Researcher: The target is a cupin type-2 domain-containing protein from Leotiomyceta, possibly just one domain of it: MGNRASKLKRRTAEDQKHKTKPVFLTRSEINQKPSESFPDASKGRLIWTTLLSSGLTASEKLTAGIATCPPSVGFLGHHRHEQAELYFILEGEGLMKVDDVERRVERGGLVFIPGNAEHGISNLSGEKDLVWLYCFPTDRFEDVVYKFSNEWRVGYR

The starting nanobody, numbered sequentially rather than by an antibody scheme, is: QVQLVESGGGSVQAGGSLRLSCAASGNTLSIRVTGWFRQAPGKEREGVAALDTGFGTIYYADSVKGRFTVSLDNAKNTVYLQMNSLKPEDTALYYCAAMGLRRIGDRLDPENYDYWGQGTQVTVSA

Predicted starting complex, target first:
Amino acid sequence: MGNRASKLKRRTAEDQKHKTKPVFLTRSEINQKPSESFPDASKGRLIWTTLLSSGLTASEKLTAGIATCPPSVGFLGHHRHEQAELYFILEGEGLMKVDDVERRVERGGLVFIPGNAEHGISNLSGEKDLVWLYCFPTDRFEDVVYKFSNEWRVGYR
Amino acid sequence: QVQLVESGGGSVQAGGSLRLSCAASGNTLSIRVTGWFRQAPGKEREGVAALDTGFGTIYYADSVKGRFTVSLDNAKNTVYLQMNSLKPEDTALYYCAAMGLRRIGDRLDPENYDYWGQGTQVTVSA
């Protein structure tokens, strides 16, 4: 009886569009990807690059990227989203706030952010970028809906 | 080195308004938090309000919430304290202060602040 049913079934072109496979990105490939930023600087003064996201990569269940806050002015404002998240600090030092907990973070550190927890991060250095890997347990970046809680309003800019 | 200069103090009747200004000069990119403090005769200096540009947040003491508003003019490196519905108990010497980038702590605690202005007097008569 061979395994005829499994040999005859091929995933259609549409099914293969959703198939996952290993993803390898070199530093050079990462450095060439476009970056994003908030048009509204009250939400943050940083850039980020999505690296792993279903539709962009043949991946699922994890969304990841790299964020960079420049010296002195770089920050990501207080916000929340349903997904839990982790940050791993790749470069520099920052001030991280998660709900009522405020901690200095530095290269090699990890932060777990519970789902719906208010959080933000600020660059503590006047000289170096603050850079971190972020990761969400969801298929794609578009699944993550950011809700900013403390919109800074400046009436006399 | 950062210098802070307050202005806008004066005398007003209860229910009136005043706007204080805190002009910063020198190495202003080294500041993350600007705070307003006040000290009445015979009392300890207390936090009134603070602006933390590192998170885009503003803090107010409970006693001034809804009456005082902090704002920033980046082009002038000036933070304002708009004080409305003033009460006699708001009478104090008001100070502007700033935290450097590396400071961590309660934004309304004067012990966490690195730079201080000379103060401006606010007097509210009954």

How does it sit?

Modeller: In CDR2, F55 lies against target H78, L95, K97 and G120 to S122, while L51, T53 and I58 meet target W152. In CDR3, I104 rests on target L95, E102 and R104, and R102 and R107 form salt bridges to target E93 and E102 respectively. All structures and outcomes here are computed, not measured. This design is our first reference.

Researcher: Do R to F at position 32 and F to I at 55 favour binding?

Modeller: They are predicted to disfavour it. F32 gains packing on target V73, F75 and S122, but I55 no longer covers G120 to S122. The nanobody shifts, and its R102 loses the salt bridge. The smaller side chain may fill F55's site poorly.

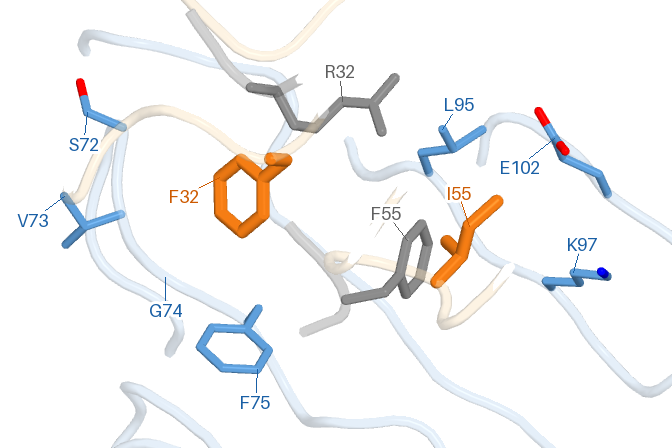
Edits at 55 and 32 near target F75, L95 and K97, with old side chains gray, new ones orange and target residues blue. Here and below, any dashes link polar atoms that lie close in one sampled model; the text counts only contacts that most of the models share.

Researcher: With G to P at 56 and R to W at 107, is binding more or less avid?

Modeller: Far less, by prediction, with no reliable placement. Proline restricts a flexible backbone position beside F55, and tryptophan cannot supply the charge that pairs with target E102. Either could be responsible.

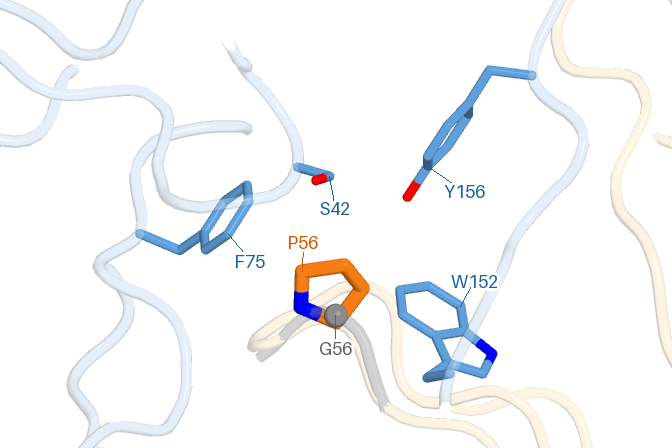
G to P at 56, with target F75 and W152.

Researcher: Would T to R at 53 and I to T at 104 make a stronger or weaker binder?

Modeller: Stronger, as modelled, so this mutant becomes the reference. R53 only grazes target F75 and W152, whereas threonine packed on W152. T104 keeps target L95 but lets go of E102 and R104. These lighter contacts don't explain the gain.

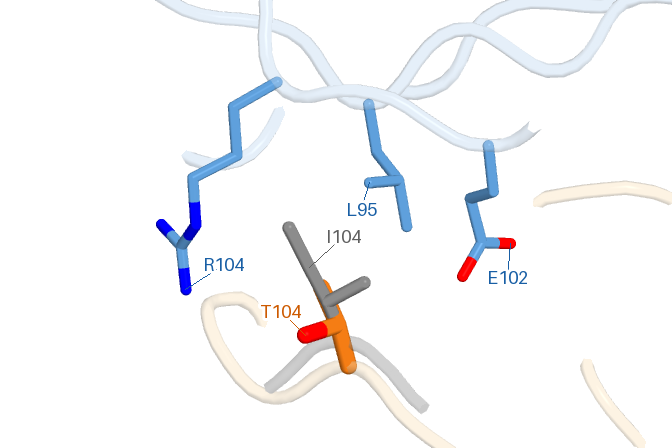
I to T at 104, with target L95, E102 and R104.

Researcher: Do Y to L at 59 and L to K at 101 help or hinder?

Modeller: They hinder predicted binding greatly. In the reference, Y59 lies on target G155 and Y156, and L101 on S72. L59 finds no lasting partner, and K101 merely brushes target L124 to G126. Binder F55 also loses target K97 and its backbone hydrogen bond with H78, suggesting the damage spreads.

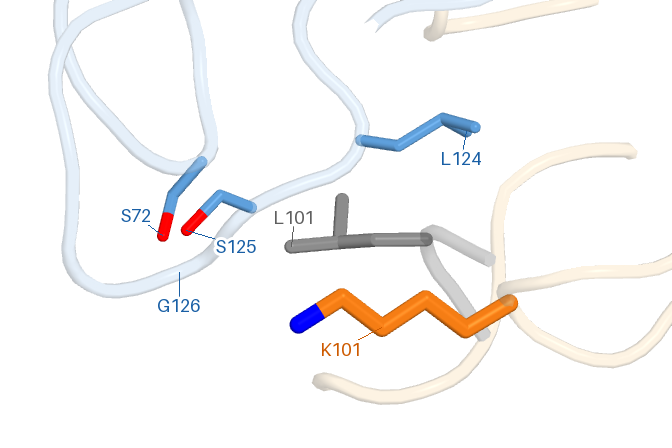
L to K at 101, with target S72 and L124 to G126.

Researcher: How avid is the mutant with L to N at 29, F to L at 55, D to S at 106 and D to R at 109?

Modeller: Predicted binding falls sharply, and the placement is uncertain. L29 hardly meets the target and neither aspartate holds it, so I suspect the lost F55 ring, though the charge also shifts considerably.

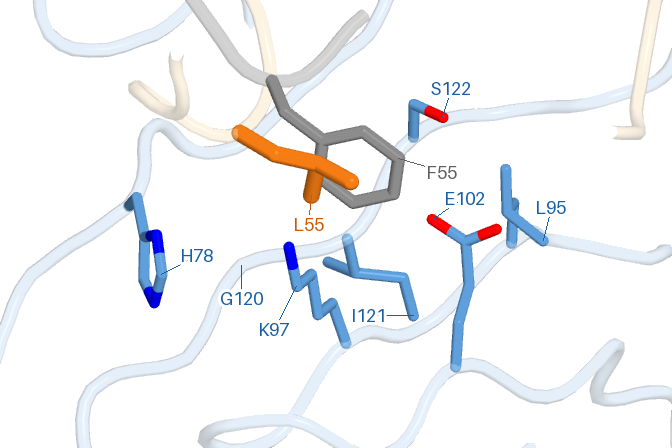
F to L at 55, with target H78, L95 and K97.

Researcher: Stronger or weaker with G to F at 54, G to L at 56, L to K at 101 and R to Y at 102?

Modeller: Much weaker in the model, with no convincing fit. The glycines flank F55, where bulky replacements may crowd the loop. The CDR3 edits also replace the residues contacting target S72 and E93.

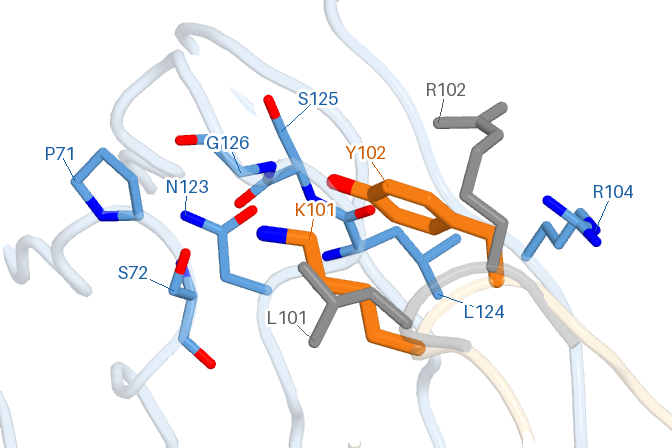
Edits at 101 and 102 laid onto the reference pose, near target S72 and R104.

Researcher: Is binding favoured by D to E at 52, R to N at 53, T to I at 104 and R to Y at 107?

Modeller: It is computed to be strongly disfavoured, without a dependable pose. Isoleucine sits on target L95 in the starting design, so it seems a less likely culprit than losing the charge opposite target E102.

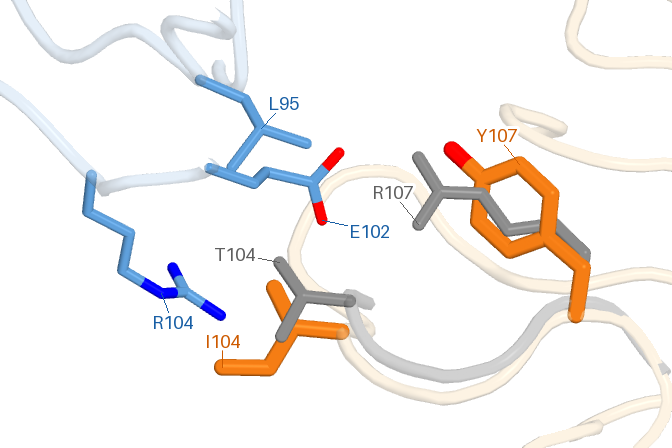
Edits at 104 and 107 laid onto the reference pose, near target L95 and E102.

Researcher: More or less avid with R to Y at 53, F to V at 55, Y to K at 59 and L to P at 108?

Modeller: Far less, the prediction says, and no clear arrangement emerges. Valine has little of F55's reach, Y59's ring leaves target Y156, and proline replaces a leucine resting on target R157. Several packing surfaces change together.

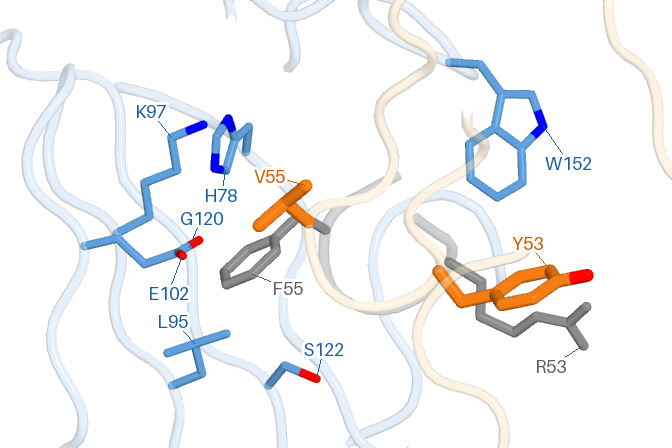
Edits at 55 and 53 laid onto the reference pose, near target H78, L95 and W152.

Researcher: What strength do you expect from R to V at 32, F to Y at 55, I to L at 58 and R to A at 102?

Modeller: Much lower predicted strength, with the pose unresolved. Tyrosine keeps the ring but adds a hydroxyl that may not fit. The edits also reshape the contact with target W152 and remove the charge facing E93, so blame stays open.

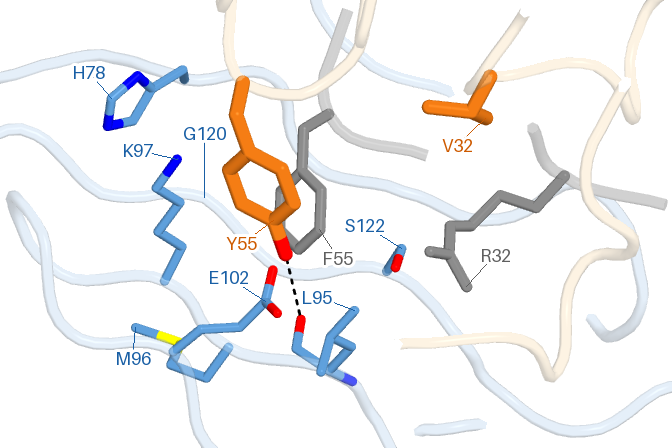
Edits at 55 and 32, with target H78, L95 and S122.

Researcher: Do L to G at 101 and R to Y at 102 favour binding?

Modeller: They heavily disfavour it in the prediction, leaving no trustworthy placement. Glycine removes the side chain on target S72 and may loosen CDR3, while tyrosine puts an uncharged ring opposite target E93.

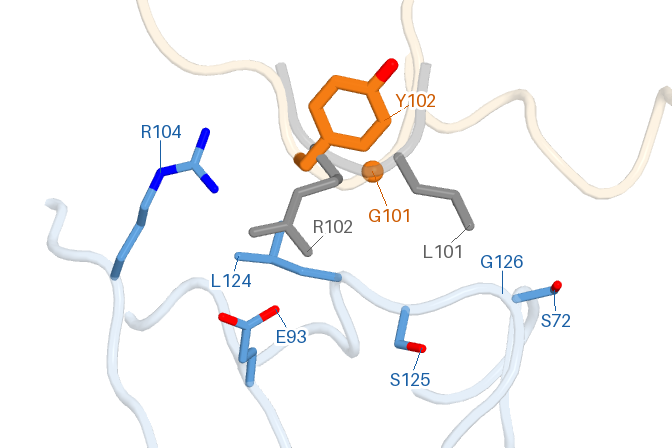
Edits at 101 and 102 laid onto the reference pose, near target S72 and E93.

Researcher: And avidity with F to I at 55 and T to Y at 104?

Modeller: Predicted to be far lower, with no settled pose. Both residues normally touch target L95. Branched isoleucine may match F55's broad site badly, and tyrosine may be too bulky alongside.

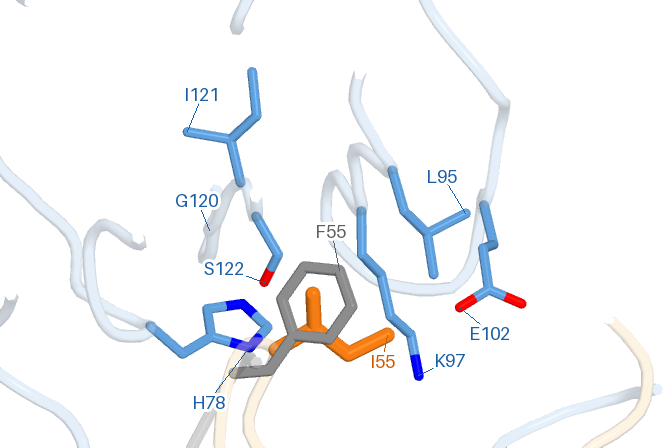
F to I at 55, with target H78, L95 and I121.

Researcher: Stronger or weaker with D to I at 52, G to N at 54, T to R at 57 and Y to V at 59?

Modeller: Much weaker, as computed, and it cannot be placed reliably. T57 rests on target H78 and G54 lies near S122, so larger residues may crowd both. Y59's ring goes too.

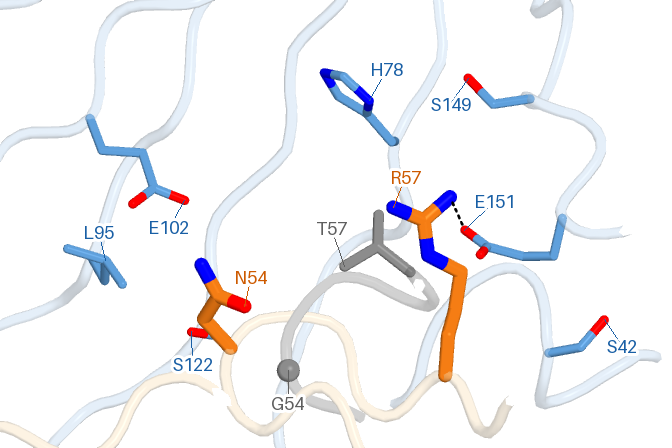
Edits at 54 and 57, with target H78 and S122.

Researcher: Do L to S at 29, L to R at 51, I to D at 58 and L to N at 108 help?

Modeller: They hurt modelled binding badly, and no credible fit appears. All four trade hydrophobic side chains for polar ones. L51 and I58 cover target W152, where burying charges is probably costly.

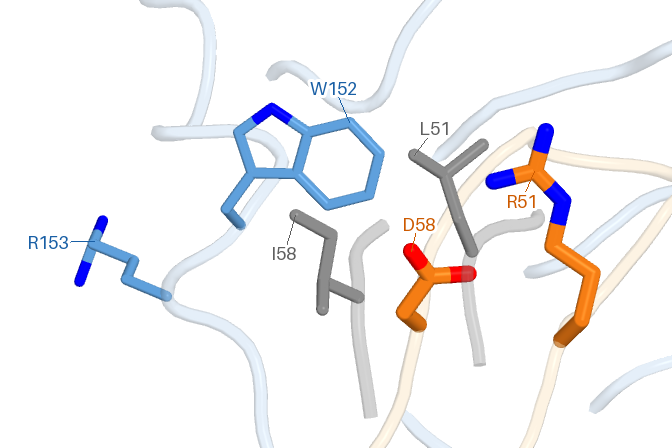
Edits at 58 and 51, with target W152 and R153.

Researcher: More or less avid with G to S at 54 and T to I at 57?

Modeller: Far less in the prediction, with the pose in doubt. These modest additions near target S122 and H78 suggest little spare room, or a turn that needs glycine.

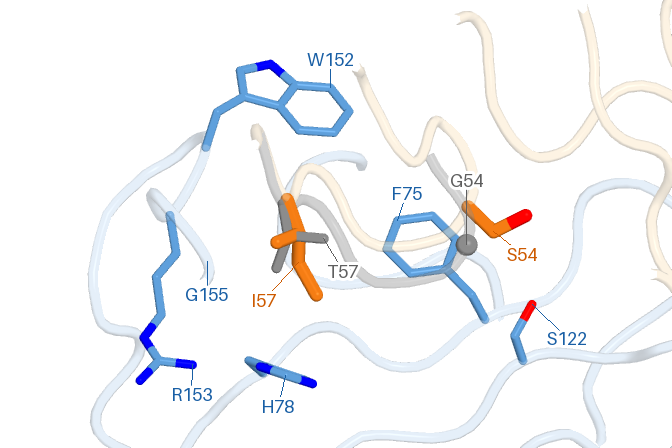
Edits at 57 and 54 laid onto the reference pose, near target H78 and S122.

Researcher: Would G to A at 56 and R to K at 107 strengthen or weaken it?

Modeller: Weaken it, by prediction. A56 gains packing on target W152, and K107 keeps the bridge to E102. However, binder F55 loses target S122, and binder D52 approaches target E102, like charge to like. Those may outweigh the gain.

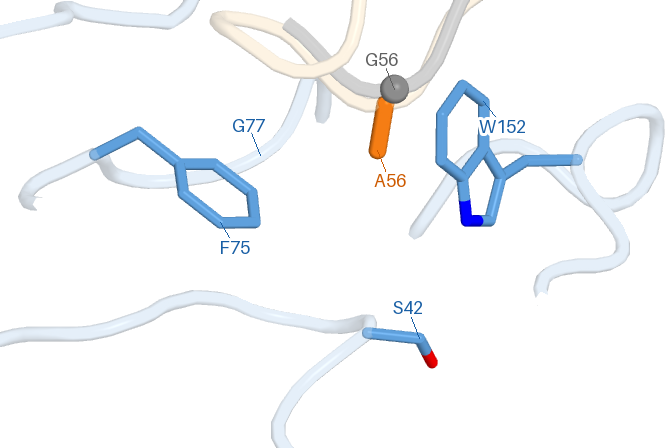
G to A at 56, with target F75 and W152.

Researcher: Is binding favoured by R to L at 32, T to I at 57, I to K at 58 and R to N at 102?

Modeller: Predicted binding suffers greatly, with no firm placement. Lysine brings charge to target W152, isoleucine adds bulk by H78, and asparagine gives up the E93 bridge. None is isolated.

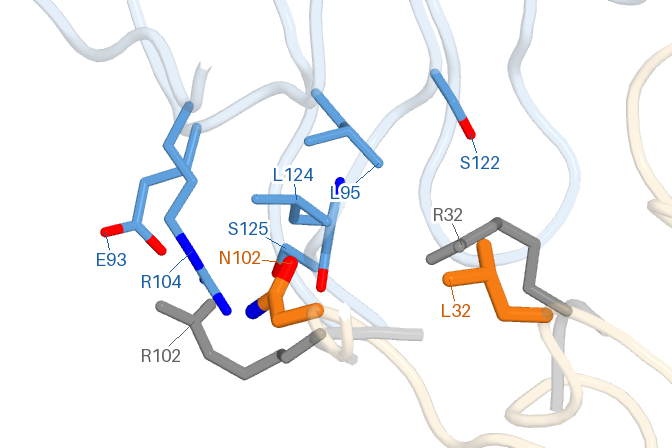
Edits at 102 and 32 laid onto the reference pose, near target E93 and L124.

Researcher: How avid is it with R to K at 102 and R to N at 107?

Modeller: Far less avid in the model. K102 only skims target R104, and N107 holds nothing steadily. Both salt bridges vanish, along with binder F55's hydrogen bond to target H78. New contacts with target S122 and L124 apparently cannot compensate.

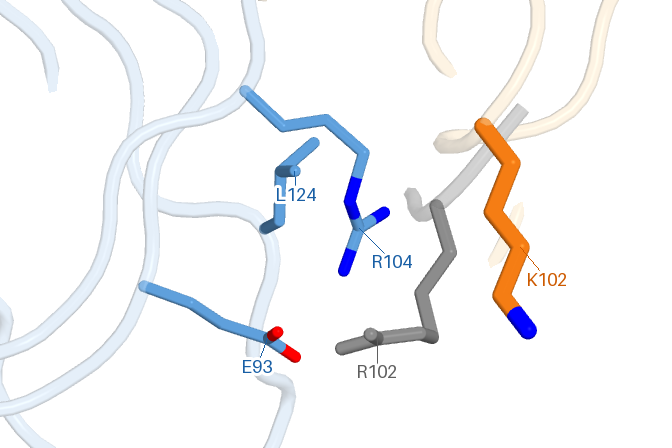
R to K at 102, with target E93 and R104.

Researcher: Stronger or weaker with L to F at 51, T to S at 57, R to S at 102 and T to M at 104?

Modeller: Predicted stronger, making this the reference. F51 packs on target Y156 instead of W152, and S57 eases away from H78. S102 gives up the E93 bridge, so that bridge is dispensable here. It lies on target L124 and removes a positive charge near target R104. The longer M104 spans target L95, E102 and R103. Binder R53 and G105 gain hydrogen bonds to target S72's backbone and E102 respectively. No single edit can take the credit.

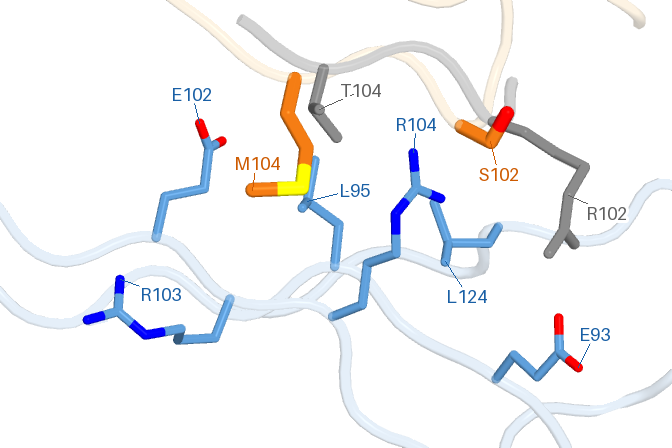
Edits at 104 and 102, with target L95, E102, R103 and L124.

Researcher: Which design comes out best?

Modeller: That one, with F51, R53, S57, S102 and M104. Its predicted binding is far better than the start's, with moderate confidence in the interface: QVQLVESGGGSVQAGGSLRLSCAASGNTLSIRVTGWFRQAPGKEREGVAAFDRGFGSIYYADSVKGRFTVSLDNAKNTVYLQMNSLKPEDTALYYCAAMGLSRMGDRLDPENYDYWGQGTQVTVSA

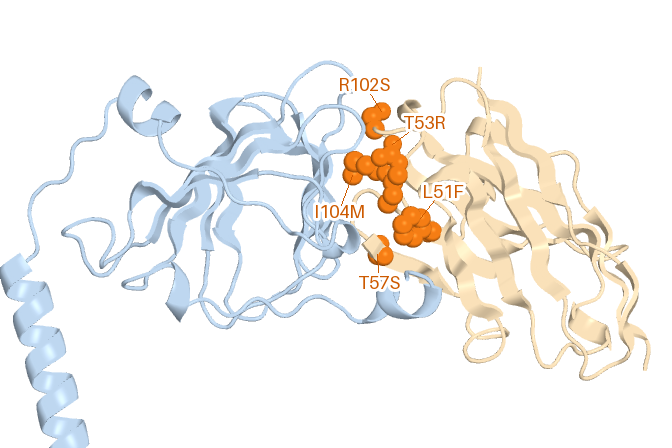
The whole final complex, target pale blue and binder pale orange, with side chains changed from the start as orange spheres.

Researcher: What does this target want from a binder?

Modeller: The predictions favour F55 against target H78, L95, K97, G120 and I121, with glycines on either side and a small residue at 57. They favour hydrophobic residues at 51 and 58 for target W152 to Y156, and Y59, which now hydrogen-bonds to target K97. In CDR3 they favour L101 and a small S102 on target L124, flexible M104 over L95, and R107 paired with E102. Designs that replace F55, enlarge its neighbours, put charge against target W152 or neutralise position 107 all fare worse in prediction, though each carries other edits too.